Reshaping a minibinder against an AbiEii/AbiGii family protein

The starting design is a 66-residue minibinder that lays its strands across a loop-rich surface of the target, a nucleotidyl transferase AbiEii/AbiGii toxin family protein from Thermoleophilia. Nothing here is measured in a lab: structures and outcomes alike are computed predictions.

Target: MTLQEKLLELHRALATGGIAHAFGGAIALAYWTLDPRGTSDIDVNVFVPAGDASQALRALPQGVDQPAGTLETIARDAQIRLWWEETPVDLFFDAVPVHAAAARNRREVPFEGERIPVLGPTELAVFKAMVDRTRDWADIEAMIAAGTLDTDAARATLRTMLTDDDERFARLDEATRRAAR

Starting binder: SYQIGDKTLIGGIKPDEDDPEKLFSVAALIDGKTKTILSLSEYSEEVDSEAQLDEFLERVKDKINR

In silico complex, binder last:
Amino acid sequence: MTLQEKLLELHRALATGGIAHAFGGAIALAYWTLDPRGTSDIDVNVFVPAGDASQALRALPQGVDQPAGTLETIARDAQIRLWWEETPVDLFFDAVPVHAAAARNRREVPFEGERIPVLGPTELAVFKAMVDRTRDWADIEAMIAAGTLDTDAARATLRTMLTDDDERFARLDEATRRAAR
Amino acid sequence: SYQIGDKTLIGGIKPDEDDPEKLFSVAALIDGKTKTILSLSEYSEEVDSEAQLDEFLERVKDKINR
Repeated sequence: MTLQEKLLELHRALATGGIAHAFGGAIALAYWTLDPRGTSDIDVNVFVPAGDASQALRALPQGVDQPAGTLETIARDAQIRLWWEETPVDLFFDAVPVHAAAARNRREVPFEGERIPVLGPTELAVFKAMVDRTRDWADIEAMIAAGTLDTDAARATLRTMLTDDDERFARLDEATRRAAR
Repeated sequence: SYQIGDKTLIGGIKPDEDDPEKLFSVAALIDGKTKTILSLSEYSEEVDSEAQLDEFLERVKDKINR
């Protein structure tokens, strides 16, 4: 199966199970930068509490391997990497208030002749700012340049998560300035 | 980039975000007026070289025209 076929099967399985979700990572980023990306991973936010992941796990396609301890890892970390053959499937579960905003603000986008839910640009940018790698800030800059990211909304969300003196506020200002050039 | 009526097909060779030795042919169809993606053909078609891009883009164009 191709990555695209695996993604669609995962989407259909979660939807059939009544499990709210949104794809993130490179898939979502392509829509908000207007720039397709190379990836071999599927990143998905599964909008259920990390302590209550069992119904979401039961909804997953058979091809997604679930080793012993999967549920315990999710309860501890609010995330897990599972494998669909050679394809990593990174699942992220609700642990903090921004996840509720991510569920509300997710967008339906066209994908391979269907529509799939992806993270909206605000929460995608917030998650990237929390990871805080150089490439994440380049991605944020690209979203600003494409006109898809409301930087005031992203800043407001970060203020609920970080102390006022966090250097990431200056990084967001710098990304905004670079995108305007 | 490649124009298809009022739309633009963009594509290229992109490395994997986590493994720079993995290369992919990727493409997206963009509505230039609304600046939205109309189709994302992220065929994670791992490739050995840039020589495979043109055939990939022809397959994408054929799929778009269906």

Binder I10, V26, A28 and L40 gather around target P36, while binder F24 covers target G38, T39 and S40. Binder K14, D18 and K63 form salt bridges with target D35, R135 and E112, respectively. Each trial mutates the best design so far, called the parent.

What happens with K14→E and K22→H? Binder K14 pairs with target D35 and hydrogen-bonds to the P36 backbone, while K22 grazes target S40.

Result: Predicted binding is greatly reduced, with no reliable placement of the binder. Facing D35 with another negative charge is a likely cause.

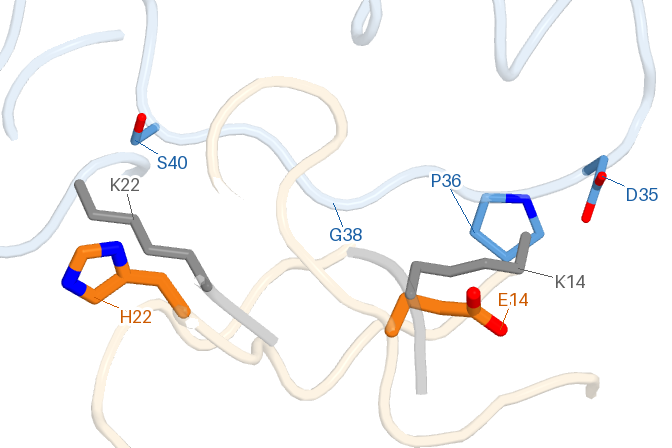
K14→E and K22→H near target D35, P36 and S40, with old side chains gray, new ones orange and target residues blue. These views use one predicted model apiece and draw its polar contacts as dashes; the discussion ignores those that don't recur across predictions.

How do F24→N, L38→F and L40→V fare? Binder F24 covers target G38 to S40, L38 brushes target P110, and L40 sits against target A30, Y31, P36 and F111.

Result: The variant scores far below the parent. Shrinking two interface side chains probably sacrifices hydrophobic packing.

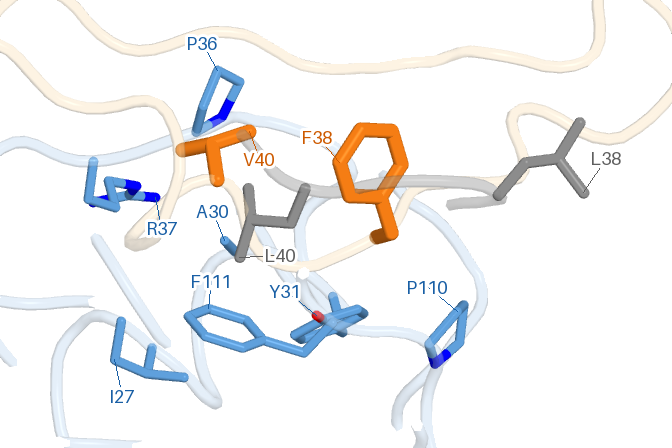
L40→V and L38→F on the parent's pose, near target Y31, P36 and F111.

What about K14→R, I30→P and L40→F? Binder K14 pairs with target D35, I30 touches target L34, and L40 meets the patch around target Y31.

Result: Predicted binding drops sharply. Arginine keeps the charge, but proline may disrupt the strand and phenylalanine may crowd the patch.

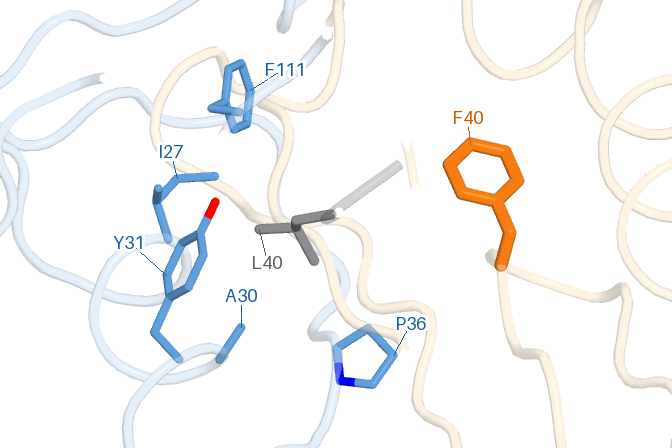
L40→F on the parent's pose, near target A30, Y31 and F111.

What follows from K14→Y and E42→Q? Binder K14 bridges to target D35, and E42 rests on target T39 while its backbone bonds to target Q4.

Result: The pair is predicted to diminish binding greatly. Glutamine could keep that backbone bond, so losing lysine's charge seems the likelier cause.

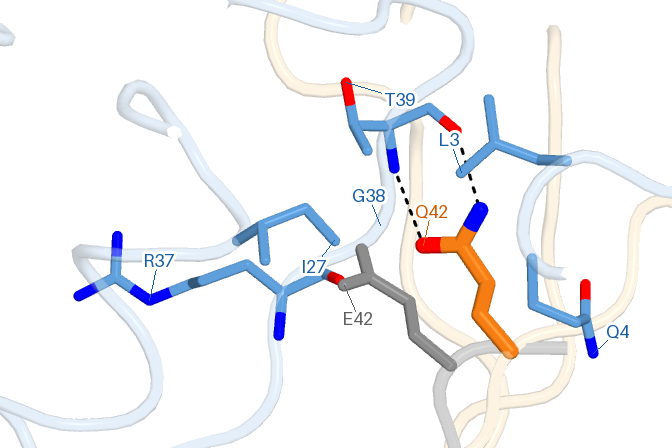
E42→Q near target L3, Q4 and T39.

Do D16→T, D18→E and F24→Y make a difference? Binder D16 hydrogen-bonds to target S40, D18 pairs with target R135, and F24 lies over target G38 to S40.

Result: The design scores far below the parent. Even modest changes in reach and polarity may upset the fit along this loop.

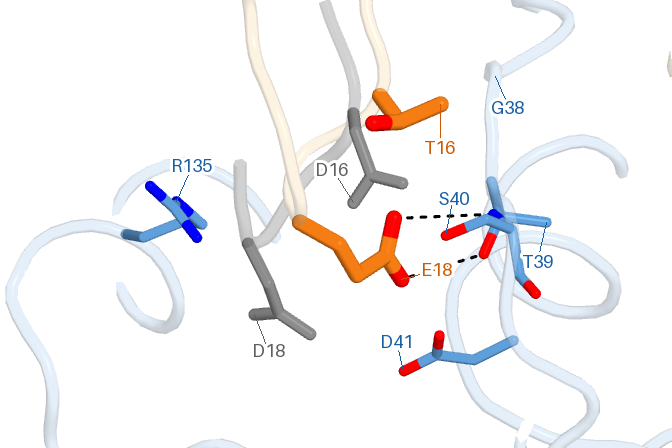
D18→E and D16→T near target S40, D41 and R135.

Where do E17→L, F24→L and K63→T lead? The backbone of binder E17 bonds to target G38 and R135, F24 covers target G38 to S40, and K63 pairs with target E112.

Result: Predicted binding is much reduced, perhaps through losing the flat aromatic ring, the salt bridge or both.

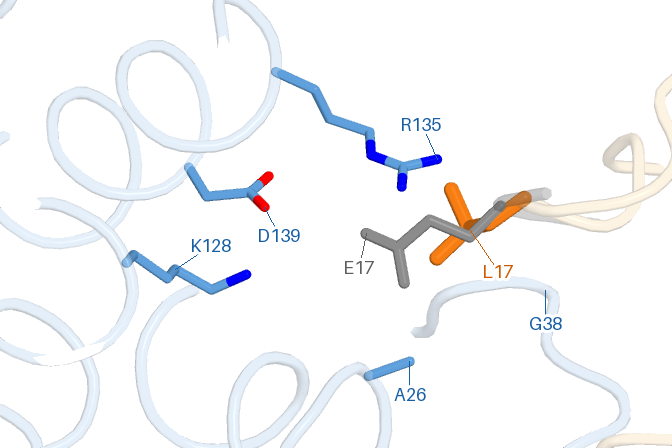
E17→L near target G38, R135 and D139.

What do K14→T, K35→T and L40→I do? Binder K14 pairs with target D35, K35 skims target L34, and L40 nestles by target Y31 and P36.

Result: This trio scores far below the parent. Threonine cannot replace the salt bridge, a plausible cause, although isoleucine's branching may also matter.

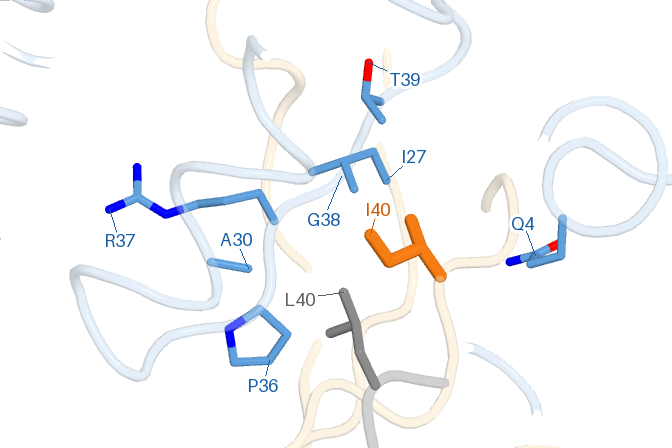
L40→I on the parent's pose, near target A30 and P36.

How about K14→L, I37→T and E42→D? Binder K14 reaches target D35, I37 leans on target Y31 and L34, and E42 contacts target Q4 and T39.

Result: Predicted binding falls steeply. The missing positive charge is again suspect, alongside the loss of hydrophobic surface.

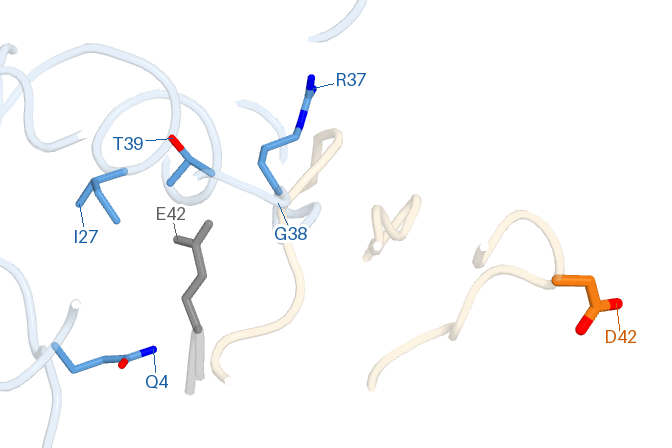
E42→D on the parent's pose, near target Q4 and T39.

What comes of D16→M, E17→M and L40→H? Binder D16 bonds to target S40, the E17 backbone to target G38 and R135, and L40 lies against target Y31 and F111.

Result: Predicted binding is greatly reduced. Methionine cannot reproduce aspartate's hydrogen bonding, and histidine may be too polar for the hydrophobic patch.

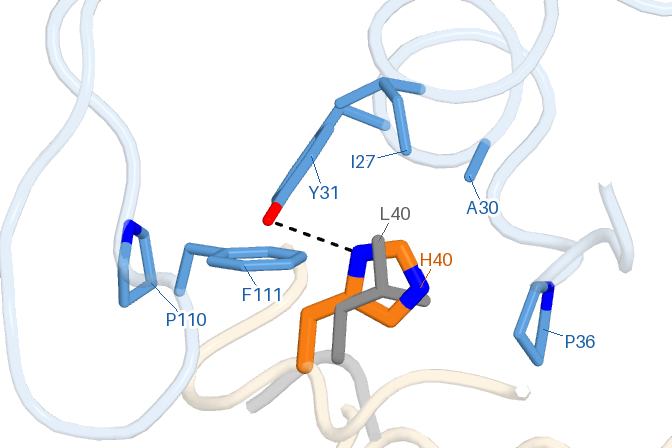
L40→H near target Y31, P36 and F111.

How does the binder respond to F24→Y, A28→P and Y43→F? Its F24 covers target G38 to S40, A28 touches target P36, and Y43 grazes target Q4.

Result: It scores far below the parent. Proline removes a backbone hydrogen-bond donor and may distort the strand facing P36.

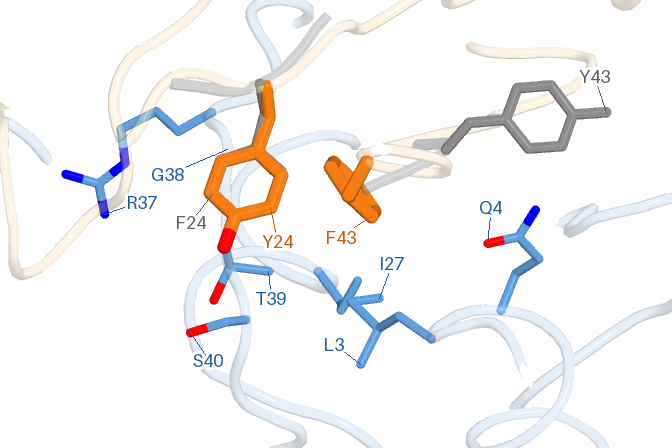
F24→Y and Y43→F near target Q4, G38, T39 and S40.

What is the effect of K35→M and D54→E? Binder K35 only skims target L34, and D54, in the binder's helix, has no lasting target contact.

Result: Predicted binding is improved, and this becomes the parent. The pose shifts, with M35 settling against target A30, Y31 and L34. Binder K33 gains target G147 and T36 gains target P110, while I37 leaves target L34 and L40 leaves target A30 and Y31. An uncharged, flexible side chain plausibly suits this patch, though neither mutation is tested alone.

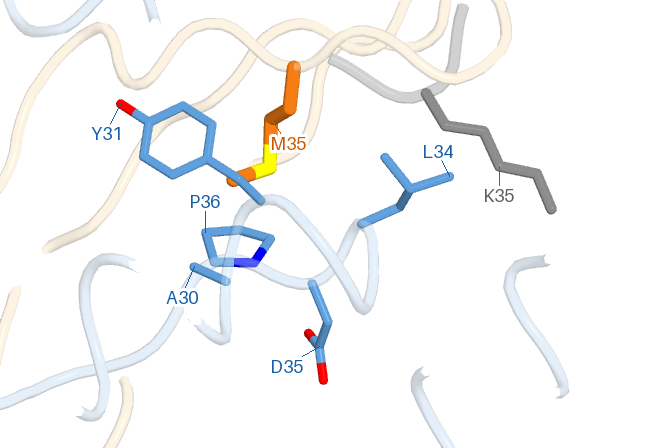
K35→M near target A30, Y31 and L34, with the earlier binder overlaid on the variant's pose.

What happens with E17→P and S41→V? Binder E17 bonds through its backbone to target R135 and lies near the like-charged target D139, while S41 brushes target Q4.

Result: The pair is predicted to diminish binding greatly. Proline's constraint on the loop may outweigh any relief from repulsion.

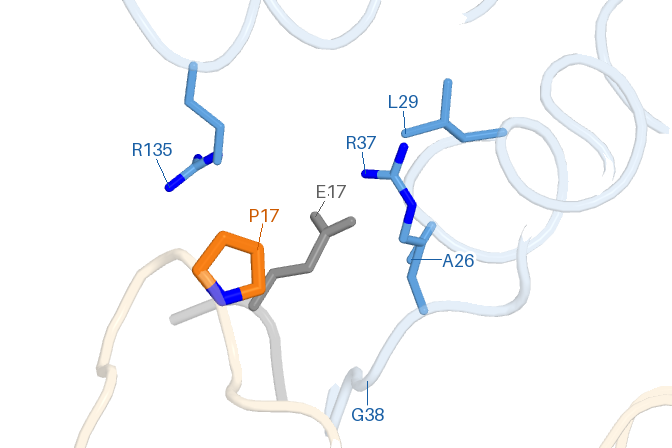
E17→P near target G38 and R135.

How do T36→I, I37→D and S41→V fare? Binder T36 rests on target P110, and S41 grazes target Q4. Binder I37 contacts target Y31 and F111, with backbone bonds to P110 and E112.

Result: The variant scores above the parent and replaces it. The new side chains hardly touch the target, but binder L38 now sits against target Y31 and F111 and bonds backbone to backbone with E112. Some contacts go, including binder F24 on target S40. L38 seems to inherit the role of I37, perhaps because aspartate avoids the hydrophobic patch.

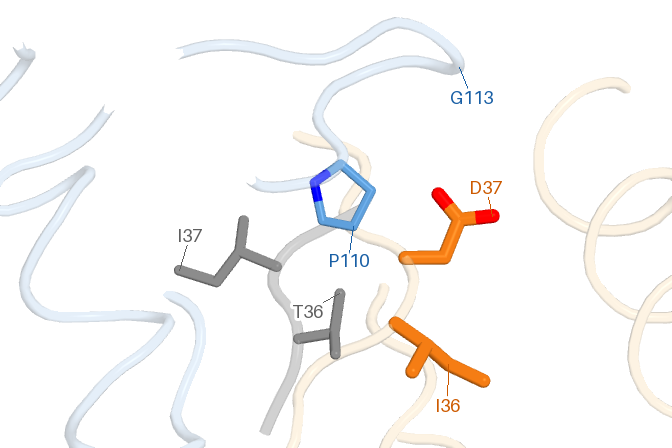
I37→D and T36→I near target P110 and G113, with the earlier binder overlaid on the variant's pose.

What about G11→H, K22→H and V47→M? Binder K22 lightly touches target S40, while G11 and V47 have no stable target contact.

Result: Predicted binding is greatly improved, and all three mutations are carried forward. H22 presses against target S40 and hydrogen-bonds to it, while binder L40 loses target F111. The new bond may explain the gain, and contacts reveal no role for H11 or M47. Since K22→H also appears in the first trial, that loss now points more toward K14→E, although the parents differ.

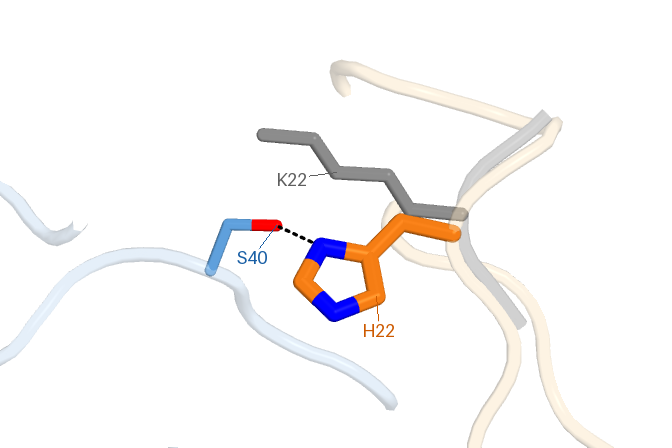
K22→H beside target S40.

What follows from H22→Q, V41→A and E42→F? Binder H22 bonds to target S40, and V41 touches target Q4. Binder E42 lies on target T2 and L3, hydrogen-bonding to L3 and Q4.

Result: The design scores far below the parent. Phenylalanine's side chain cannot replace a hydrogen bond to the L3 backbone, and the other mutations may loosen packing.

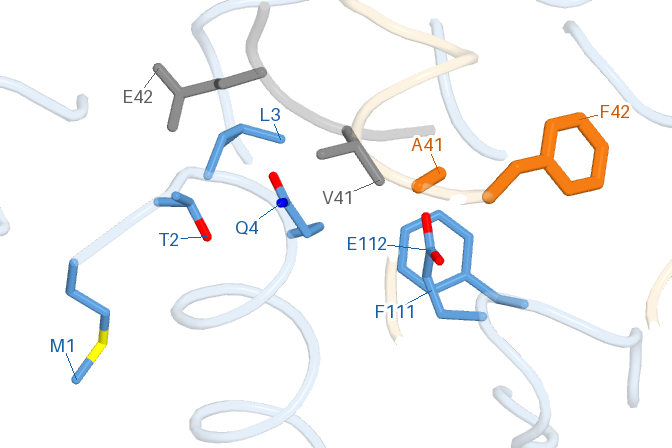
E42→F and V41→A on the parent's pose, near target T2, L3 and Q4.

Where do L38→R, S39→R and V41→N lead? Binder L38 sits among target Y31, P36 and F111, S39 hydrogen-bonds to target E112, and V41 meets target Q4.

Result: Predicted binding is sharply reduced, with no dependable pose. Placing a charge in the hydrophobic patch is a likely reason.

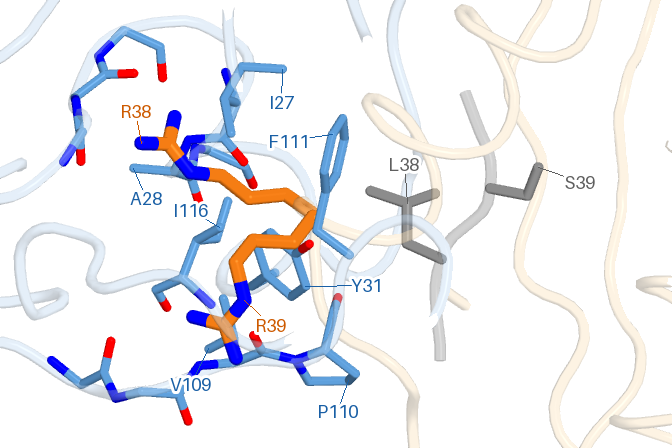
L38→R and S39→R on the parent's pose, near target Y31, P110 and F111.

The best design carries G11→H, K22→H, K35→M, T36→I, I37→D, S41→V, V47→M and D54→E. It scores far above the start, with a confidently predicted interface.

Final binder: SYQIGDKTLIHGIKPDEDDPEHLFSVAALIDGKTMIDLSLVEYSEEMDSEAQLEEFLERVKDKINR

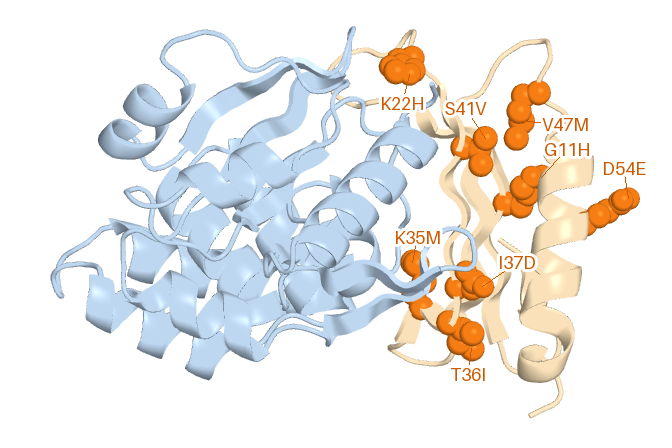
The final complex, with the target pale blue, the binder pale orange and mutated side chains as orange spheres.

So what does this target want? The predictions favor hydrophobic cover for target Y31, L34, P36 and F111, supplied by binder I10, V26, A28, I30, M35 and L38, with the ring of F24 over target G38 and T39. Around that core they favor polar partners: binder K14 for target D35, D16 and H22 for target S40, acidic E17 and D18 for target R135, and E42 for the target's L3 backbone. Binder residues 38 to 40 add hydrogen bonds to target E112.

The predictions argue against replacing binder K14 or F24, putting proline in the contacting strands or loop, or placing arginine at binder position 38. These warnings are inferences, since every trial combines mutations and none of the lower-scoring variants yields a reliable pose.